# Fitting an antibody to a charged helical surface

How does an antibody grip a surface where acids and bases sit side by side? A charge that attracts one neighbour may repel the next, and exposed polar groups already have a good partner in water. That was the problem posed by this largely helical site on a DUF3116 family protein from Brevibacillus.

The target sequence: MSLDYFDQIIKRLSREDLTVLEILRDRQATLAKSSMSMDKLQHESEMSRALLRKTVYRLNANYFIESEANNRNQSYFLTSYGDQALTKIKEIEGGI

The starting antibody Fv, with heavy and light variable domains: VH: EVQLQESGPSLVKPSQTLSLTCSVTGDSIRINRVSWIRKFPGNKLEYMGYIDGSGSTSYHPSLKSRISITRDTSKNQHYLQLSSVTTEDTATYYCANRMLAYWGEGTLVTVSA VL: DIVLTQSPATLSVTPGDSVSLSCRASQSVRDYLHWYQQKSHESPRLLIKYADELNSGIPSRFSGSGSGTDFTLSINSVETEDFGMYFCQQDAFSPPTFGGGTKLEIK

Backbone model:
Amino acid sequence: MSLDYFDQIIKRLSREDLTVLEILRDRQATLAKSSMSMDKLQHESEMSRALLRKTVYRLNANYFIESEANNRNQSYFLTSYGDQALTKIKEIEGGI
Amino acid sequence: EVQLQESGPSLVKPSQTLSLTCSVTGDSIRINRVSWIRKFPGNKLEYMGYIDGSGSTSYHPSLKSRISITRDTSKNQHYLQLSSVTTEDTATYYCANRMLAYWGEGTLVTVSA
Amino acid sequence: DIVLTQSPATLSVTPGDSVSLSCRASQSVRDYLHWYQQKSHESPRLLIKYADELNSGIPSRFSGSGSGTDFTLSINSVETEDFGMYFCQQDAFSPPTFGGGTKLEIK
């Protein structure tokens, strides 16, 4: 993935996208075994279920998060790409 | 990756306003909730309130008339103001991230004449 | 507000002992109950999230159990670095609230 493409995708991330990425990072949901369920993501993001589903679907399609299918509920964890995206957007917005 | 650091005066006189700053690195204040918590001398913890990435606030009901949490996105800083303090506001004050997984080092504020 | 009652207030043990700390909520908080450790002159450290999920980097001698109103933090074979304060915290209802703490001290 080129740096130009990655930078363009990062700038398209919505507040909802960034909220989900931050929750996953803050809860250290960075591995399949520590993945976070949809119910707990909804609890911590304070989103409607429909909005959250759209958000995680979009993030998963861009490989910023990964799903861990476990029979009853989808769970998600932050990928290295998701972590890089979050770090880069904070550098742009925060000057850090 | 996330680092938080509280700063401000360690001594405040009764009836004055306590003002503290939380400096955040490795996280953007526009996309994350920052919470304030205090620990009283007897090990009692109280969640004071938060400001989220949209700038919306929520305050503990017992503090609502005296508390203000604000932010400056250009400085990656959050601010706590607590007005009309008494000696019962003496505590160690912490800022923490949305999930209370990362806490600052804490700053002791003593309210004394 | 949800009141979290921790017991005992103080627990005196010898390193190597196994212990359990109790947290009871005034009404059901489901599994939205979290455990923190705070040693002297340190910030709180998240140990257990959602009643029984061990936080990353926390030793496996720590475990949590319970749901609803009754919760337990267990430490198998206490080590010298484990002495300090332990708090439970709920965020099922606003405002989030903390228990009064249990002090784990050397006998």
């Amino acid at each position: 993935m080129s740096l130009d493409y990655f930078d363009q995708i990062i700038k398209r991330l919505s507040r909802e996208d960034l909220t989900v990425l931050e929750i996953l990072r803050d809860r250290q949901a960075t591995l399949a075994k520590s993945s976070m369920s949809m119910d707990k993501l909804q609890h911590e993001s304070e989103m409607s279920r429909a909005l959250l589903r759209k958000t995680v679907y979009r993030l998963n399609a861009n490989y910023f998060i990964e799903s861990e299918a476990n029979n009853r509920n989808q769970s998600y964890f932050l990928t290295s790409y998701g972590d890089q995206a979050l770090t880069k957007i904070k550098e742009i917005e925060g000057g850090i | 990756e996330v680092q938080l650091q509280e700063s401000g005066p360690s001594l405040v006189k009764p009836s004055q306003t306590l003002s503290l700053t939380c400096s955040v690195t490795g996280d953007s204040i526009r996309i994350n909730r920052v919470s304030w918590i205090r620990k009283f001398p007897g090990n009692k913890l109280e969640y004071m309130g938060y400001i989220d990435g949209s700038g919306s606030t929520s305050y503990h009901p017992s503090l609502k008339s005296r508390i203000s949490i604000t932010r400056d996105t250009s400085k990656n800083q959050h601010y706590l103001q607590l007005s009309s303090v008494t000696t019962e506001d003496t505590a160690t004050y912490y800022c923490a991230n949305r999930m209370l997984a990362y806490w600052g080092e804490g700053t002791l504020v003593t309210v004394s004449a | 507000d949800i009141v979290l009652t921790q017991s005992p207030a103080t627990l005196s043990v010898t390193p190597g002992d196994s212990v359990s700390l109790s947290c009871r909520a005034s009404q059901s908080v489901r599994d939205y109950l979290h455990w923190y450790q705070q040693k002297s002159h340190e910030s709180p450290r998240l140990l257990i999230k959602y009643a029984d999920e061990l936080n990353s980097g926390i030793p496996s001698r720590f475990s949590g159990s319970g749901s609803g109103t009754d919760f337990t933090l267990s430490i198998n074979s206490v080590e010298t670095e484990d002495f300090g304060m332990y708090f439970c915290q709920q965020d099922a209802f606003s405002p989030p609230t903390f228990g009064g703490g249990t002090k784990l001290e050397i006998k």

Every structure and binding outcome here came from computer prediction, and none was measured at the bench. Residues are numbered sequentially along each chain. A script chose the mutations, and each trial was compared with the incumbent, the best design up to that point.

## Heavy R30G

We began with heavy R30G in CDR-H1. The arginine formed a salt bridge with target E93 and a backbone hydrogen bond with target R15. Carrying glycine, the binder was predicted to attach about as firmly, so the starting design stayed. The glycine only grazed target E22 and D26, and the pose shifted. Heavy D27 lost target K90, while heavy R33 and Y50 made new contacts that perhaps compensated.

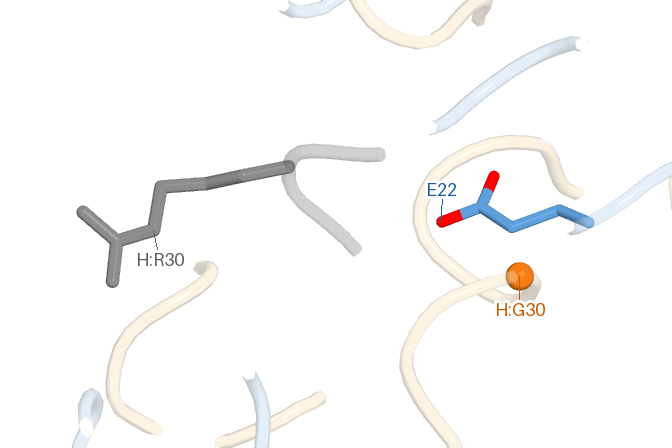
Heavy R30G near target E22, the old binder overlaid on the new pose, with the old side chain gray, the new orange and target residues blue. Throughout, dashed lines are the polar contacts of just the one model drawn; the text follows the consensus of the predictions, so the two can differ.

## Heavy D27K

Heavy D27K reversed a charge in the same loop, where the aspartate paired with target K90 but lay near the acidic target E22. Judged against the incumbent, it conferred greatly diminished predicted binding. No reliable pose emerged. Repulsion from target K90 may have contributed, as may a disturbed loop.

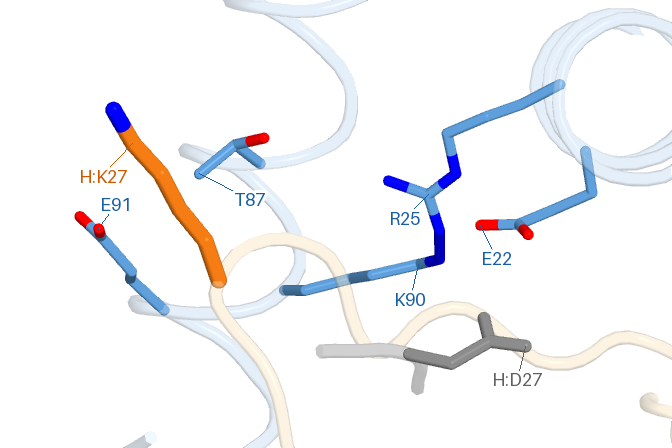
Heavy D27K overlaid on the earlier pose, near target E22, R25 and K90.

## Light Y50A

Light Y50A removed a CDR-L2 ring that rested against target K40 and E44 and hydrogen-bonded to the latter. The modelled complex formed far less readily, with no trustworthy placement. Tyrosine offers both a flat face and a hydroxyl, and alanine presumably replaced neither.

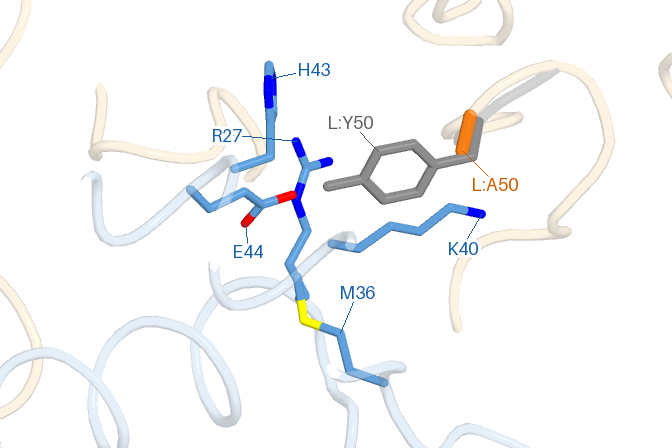
Light Y50A overlaid on the earlier pose, near target R27, K40 and E44.

## Light D91R

Light D91R changed a CDR-L3 aspartate that made a backbone hydrogen bond with target H43. In the predictions it fell far short of the incumbent. The antibody could not be placed with confidence, but a long cation may have been hard to accommodate near target R27.

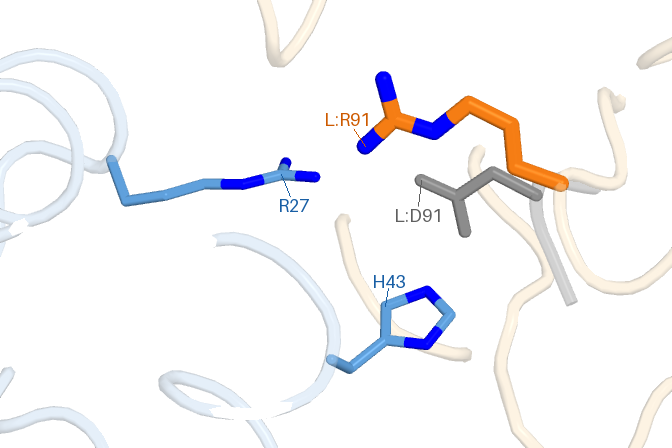
Light D91R overlaid on the earlier pose, near target R27 and H43.

## Heavy M99I

Heavy M99I altered a CDR-H3 methionine lying against target R27 and E44. The change helped predicted binding, and this design became the incumbent. Isoleucine sat against target D26 and R27, and light S56 gained a backbone hydrogen bond with target Q28, although heavy D27 lost its salt bridge. A stiffer, branched side chain may have fitted the carbon portions of those charged residues better.

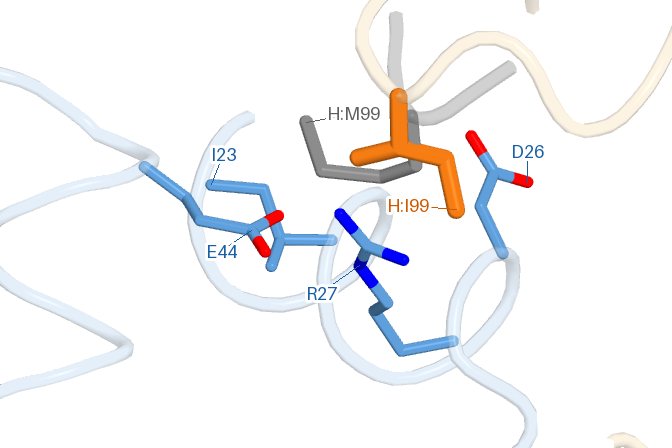
Heavy M99I among target I23, D26, R27 and E44.

## Heavy S54W

Heavy S54W enlarged a CDR-H2 serine that touched target R15. The computed verdict was essentially unchanged binding, and the serine stayed. Tryptophan touched the same arginine. Salt bridges appeared from heavy D52 to target R15 and from heavy R98 to target E22, but heavy N76 and Y102 lost packing, so the effects plausibly cancelled.

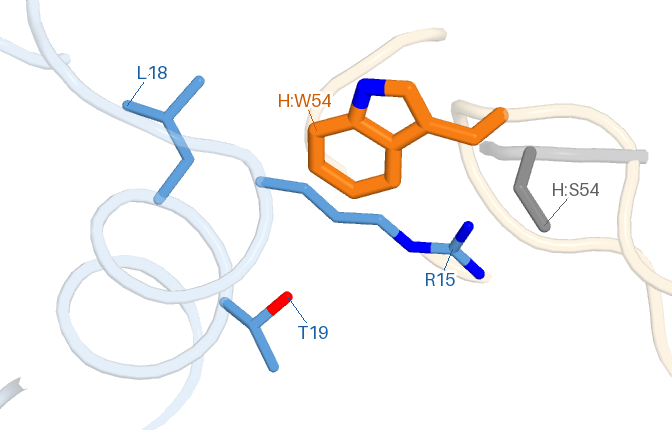
Heavy S54W beside target R15, L18 and T19.

## Light Y32N

Light Y32N replaced the CDR-L1 tyrosine that leaned on target H43. With asparagine, the binder was expected to hold far less firmly, and no dependable pose was found. A small amide probably could not cover the histidine as a ring did.

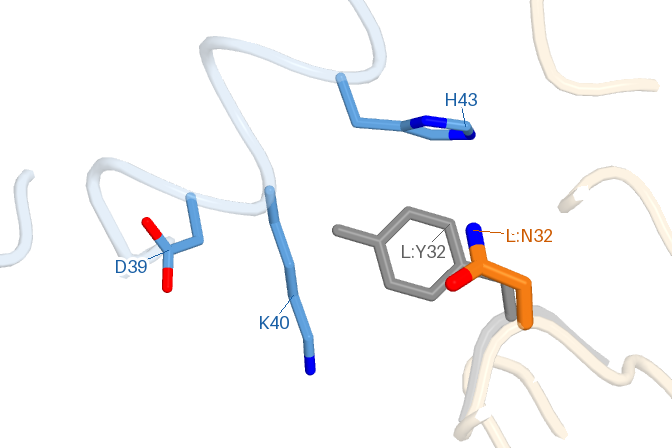
Light Y32N near target D39, K40 and H43.

## Light Y32I

Light Y32I offered target H43 a branched hydrocarbon in place of that ring. Against the incumbent, predicted binding was much diminished, again without a credible pose. Hydrophobicity alone apparently did not substitute for tyrosine's shape and reach.

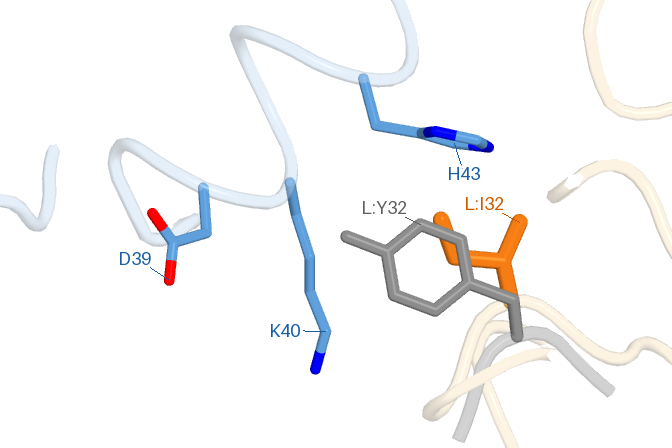
Light Y32I overlaid on the earlier pose, near target D39, K40 and H43.

## Heavy I29F

Heavy I29F enlarged a CDR-H1 isoleucine that only brushed target K90 and I96. In the model, the complex formed much less readily, and its geometry was uncertain. Such faint contacts did not explain the loss; the isoleucine may have supported the loop's shape.

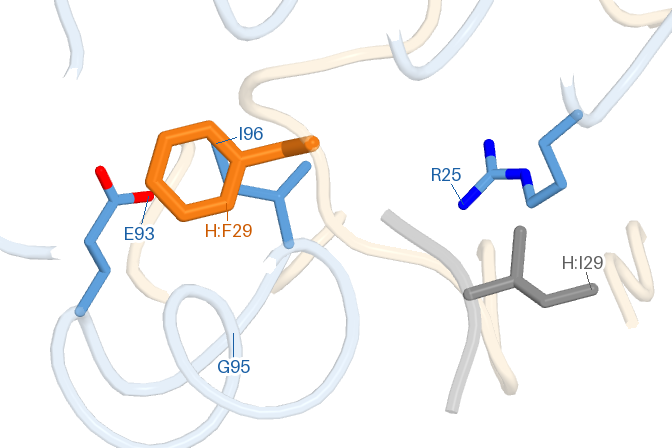
Heavy I29F overlaid on the earlier pose, near target R25, E93 and I96.

## Heavy I29W

Heavy I29W put a still larger ring at that lightly touching position. It ranked far below the incumbent in predicted binding and gave no reliable pose. Together, the two aromatics suggested little room for bulk here.

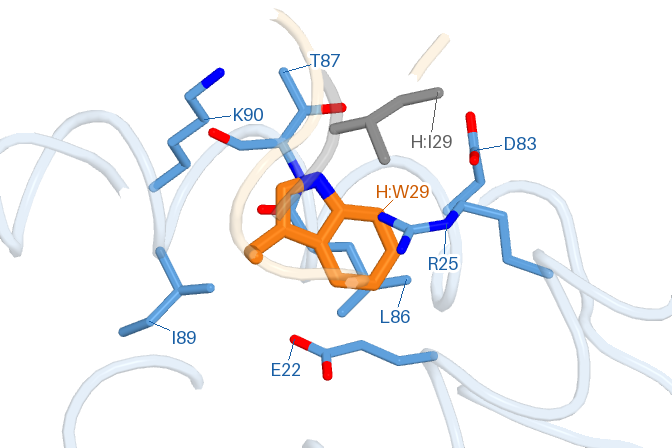
Heavy I29W overlaid on the earlier pose, near target E22, R25, I89 and K90.

## Light Y50E

Light Y50E put an acid in place of the ring, which now lay against target R27 and K40 and still hydrogen-bonded to target E44. The change badly hurt predicted binding, leaving the placement unresolved. Despite its basic neighbours, glutamate, like alanine, lacked the ring and the hydrogen-bond donor, and it may also have repelled target E44.

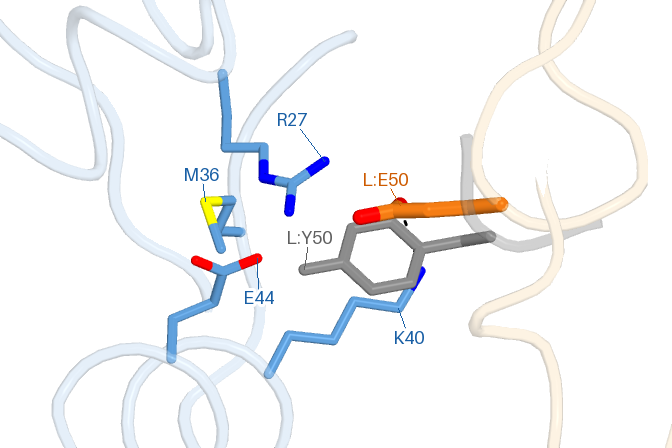
Light Y50E near target R27, M36, K40 and E44.

## Heavy D27P

Heavy D27P changed an aspartate that by now hardly reached target K90. The prediction was much weaker binding, with no convincing pose. A lost salt bridge could not account for this. Since lysine had also fared poorly, the aspartate may have helped maintain the loop, whose backbone proline would constrain.

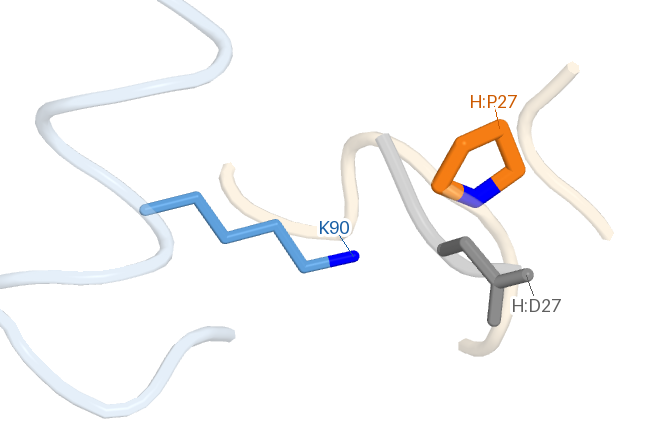
Heavy D27P overlaid on the earlier pose, near target K90.

## Heavy I99D

Heavy I99D placed a charge where isoleucine nestled against target D26 and R27. Carrying it, the binder was predicted to attach less firmly. Aspartate still touched target R27 but sat near the acidic target D26 and E44, and heavy R33 lost its salt bridge with target E46. Like-charge repulsion probably made it a poorer fit than the nonpolar residues.

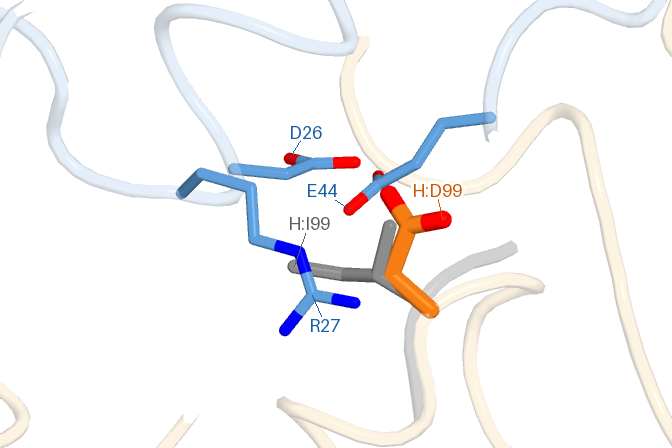
Heavy I99D among target D26, R27 and E44.

## Light Y32Q

Light Y32Q tried a longer amide in place of the ring against target H43. Relative to the incumbent, it sharply reduced computed binding and yielded no secure pose. All three replacements lacked an aromatic ring, which pointed to the ring as the useful feature.

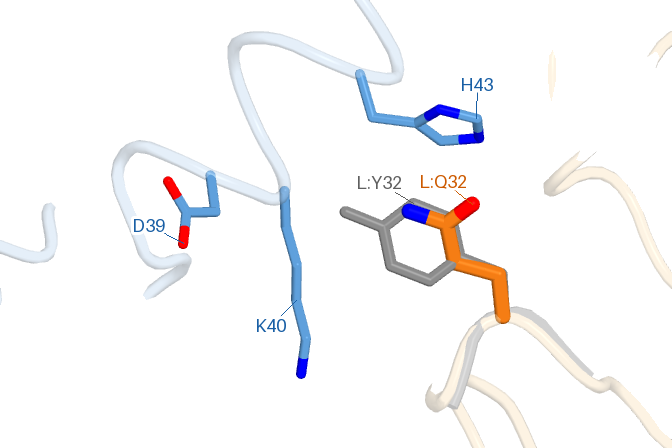
Light Y32Q near target D39, K40 and H43.

## Heavy R98Y

Heavy R98Y replaced a CDR-H3 arginine that touched target I23 and hydrogen-bonded to the backbone of target E44. The modelled complex formed less readily. Tyrosine lay against target E44 and hydrogen-bonded to target E46, while heavy R33 lost its salt bridge there. This acidic patch seemed to prefer a flexible cation.

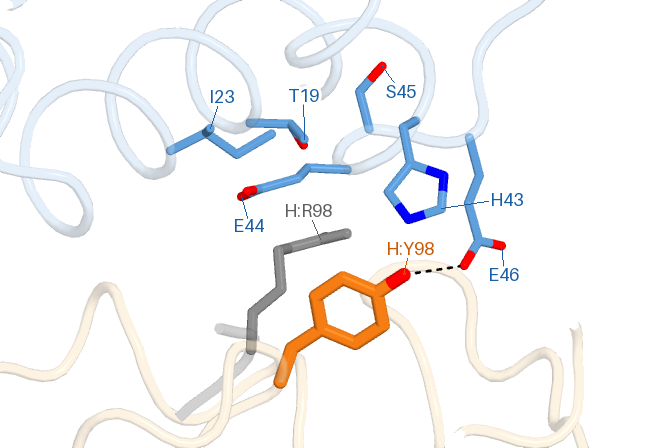
Heavy R98Y near target I23, E44 and E46.

## Light D91N

Light D91N neutralized the aspartate that made a backbone hydrogen bond with target H43 and now sat close to the like-charged target E44. It far outperformed the incumbent in predicted binding and took its place. Asparagine kept the backbone bond and added a hydrogen bond to target E44, while light Y50 gained one to target R27. Unlike arginine, the amide preserved aspartate's size, and it probably turned a repulsion into an attraction.

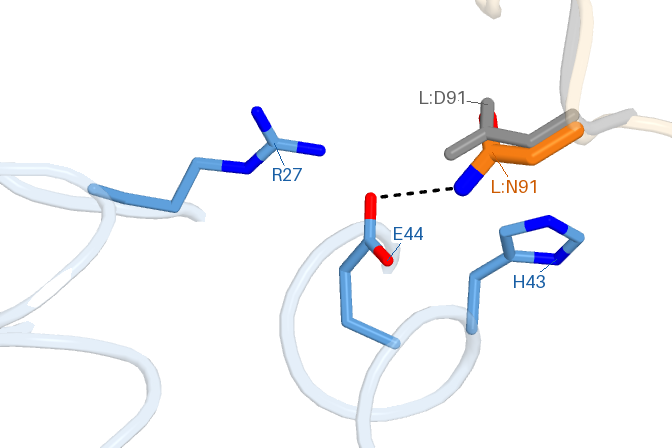
Light D91N among target R27, H43 and E44.

## Heavy A101S

Heavy A101S added a hydroxyl to a CDR-H3 alanine that scarcely touched target D26. The change helped predicted binding and was kept. Serine's equally faint contact did not explain why. The benefit may have been indirect, since heavy R98 gained a salt bridge with target E46 and heavy R30 a backbone hydrogen bond with target R25.

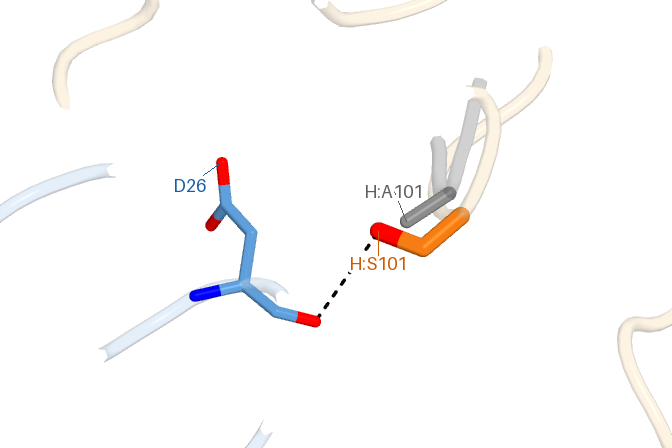
Heavy A101S beside target D26.

## What this target wants

The best design carried heavy M99I + heavy A101S + light D91N. It was predicted to bind far better than the start, with a confidently modelled interface.

Its sequence: VH: EVQLQESGPSLVKPSQTLSLTCSVTGDSIRINRVSWIRKFPGNKLEYMGYIDGSGSTSYHPSLKSRISITRDTSKNQHYLQLSSVTTEDTATYYCANRILSYWGEGTLVTVSA VL: DIVLTQSPATLSVTPGDSVSLSCRASQSVRDYLHWYQQKSHESPRLLIKYADELNSGIPSRFSGSGSGTDFTLSINSVETEDFGMYFCQQNAFSPPTFGGGTKLEIK

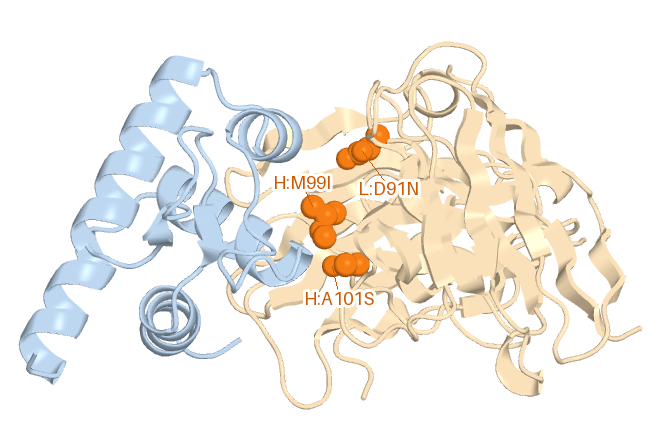
The final complex, with the target pale blue, the binder pale orange and side chains that differ from the start as orange spheres.

So what did the predictions favor? Above all, they favored light-chain tyrosines over the target's charged side chains: light Y32 against target K40 and H43, and light Y50 against target R27, K40 and E44. Beside them, light 91 did best as a small, neutral hydrogen-bond donor to target E44. In CDR-H3, they favored arginine at heavy 98 facing target E44 and E46, a branched nonpolar residue at heavy 99 against target D26 and R27, and serine over alanine at heavy 101. Salt bridges from light D31 and E53 to target K40, and from heavy R33 to target E46, were present at both start and finish but were never tested directly.

Heavy 30 and 54 each tolerated a very different residue. The predictions counselled against removing either light-chain ring, placing acids beside target E44, putting arginine at light 91, or disturbing heavy D27 and I29, which mattered more than their sparse contacts suggested.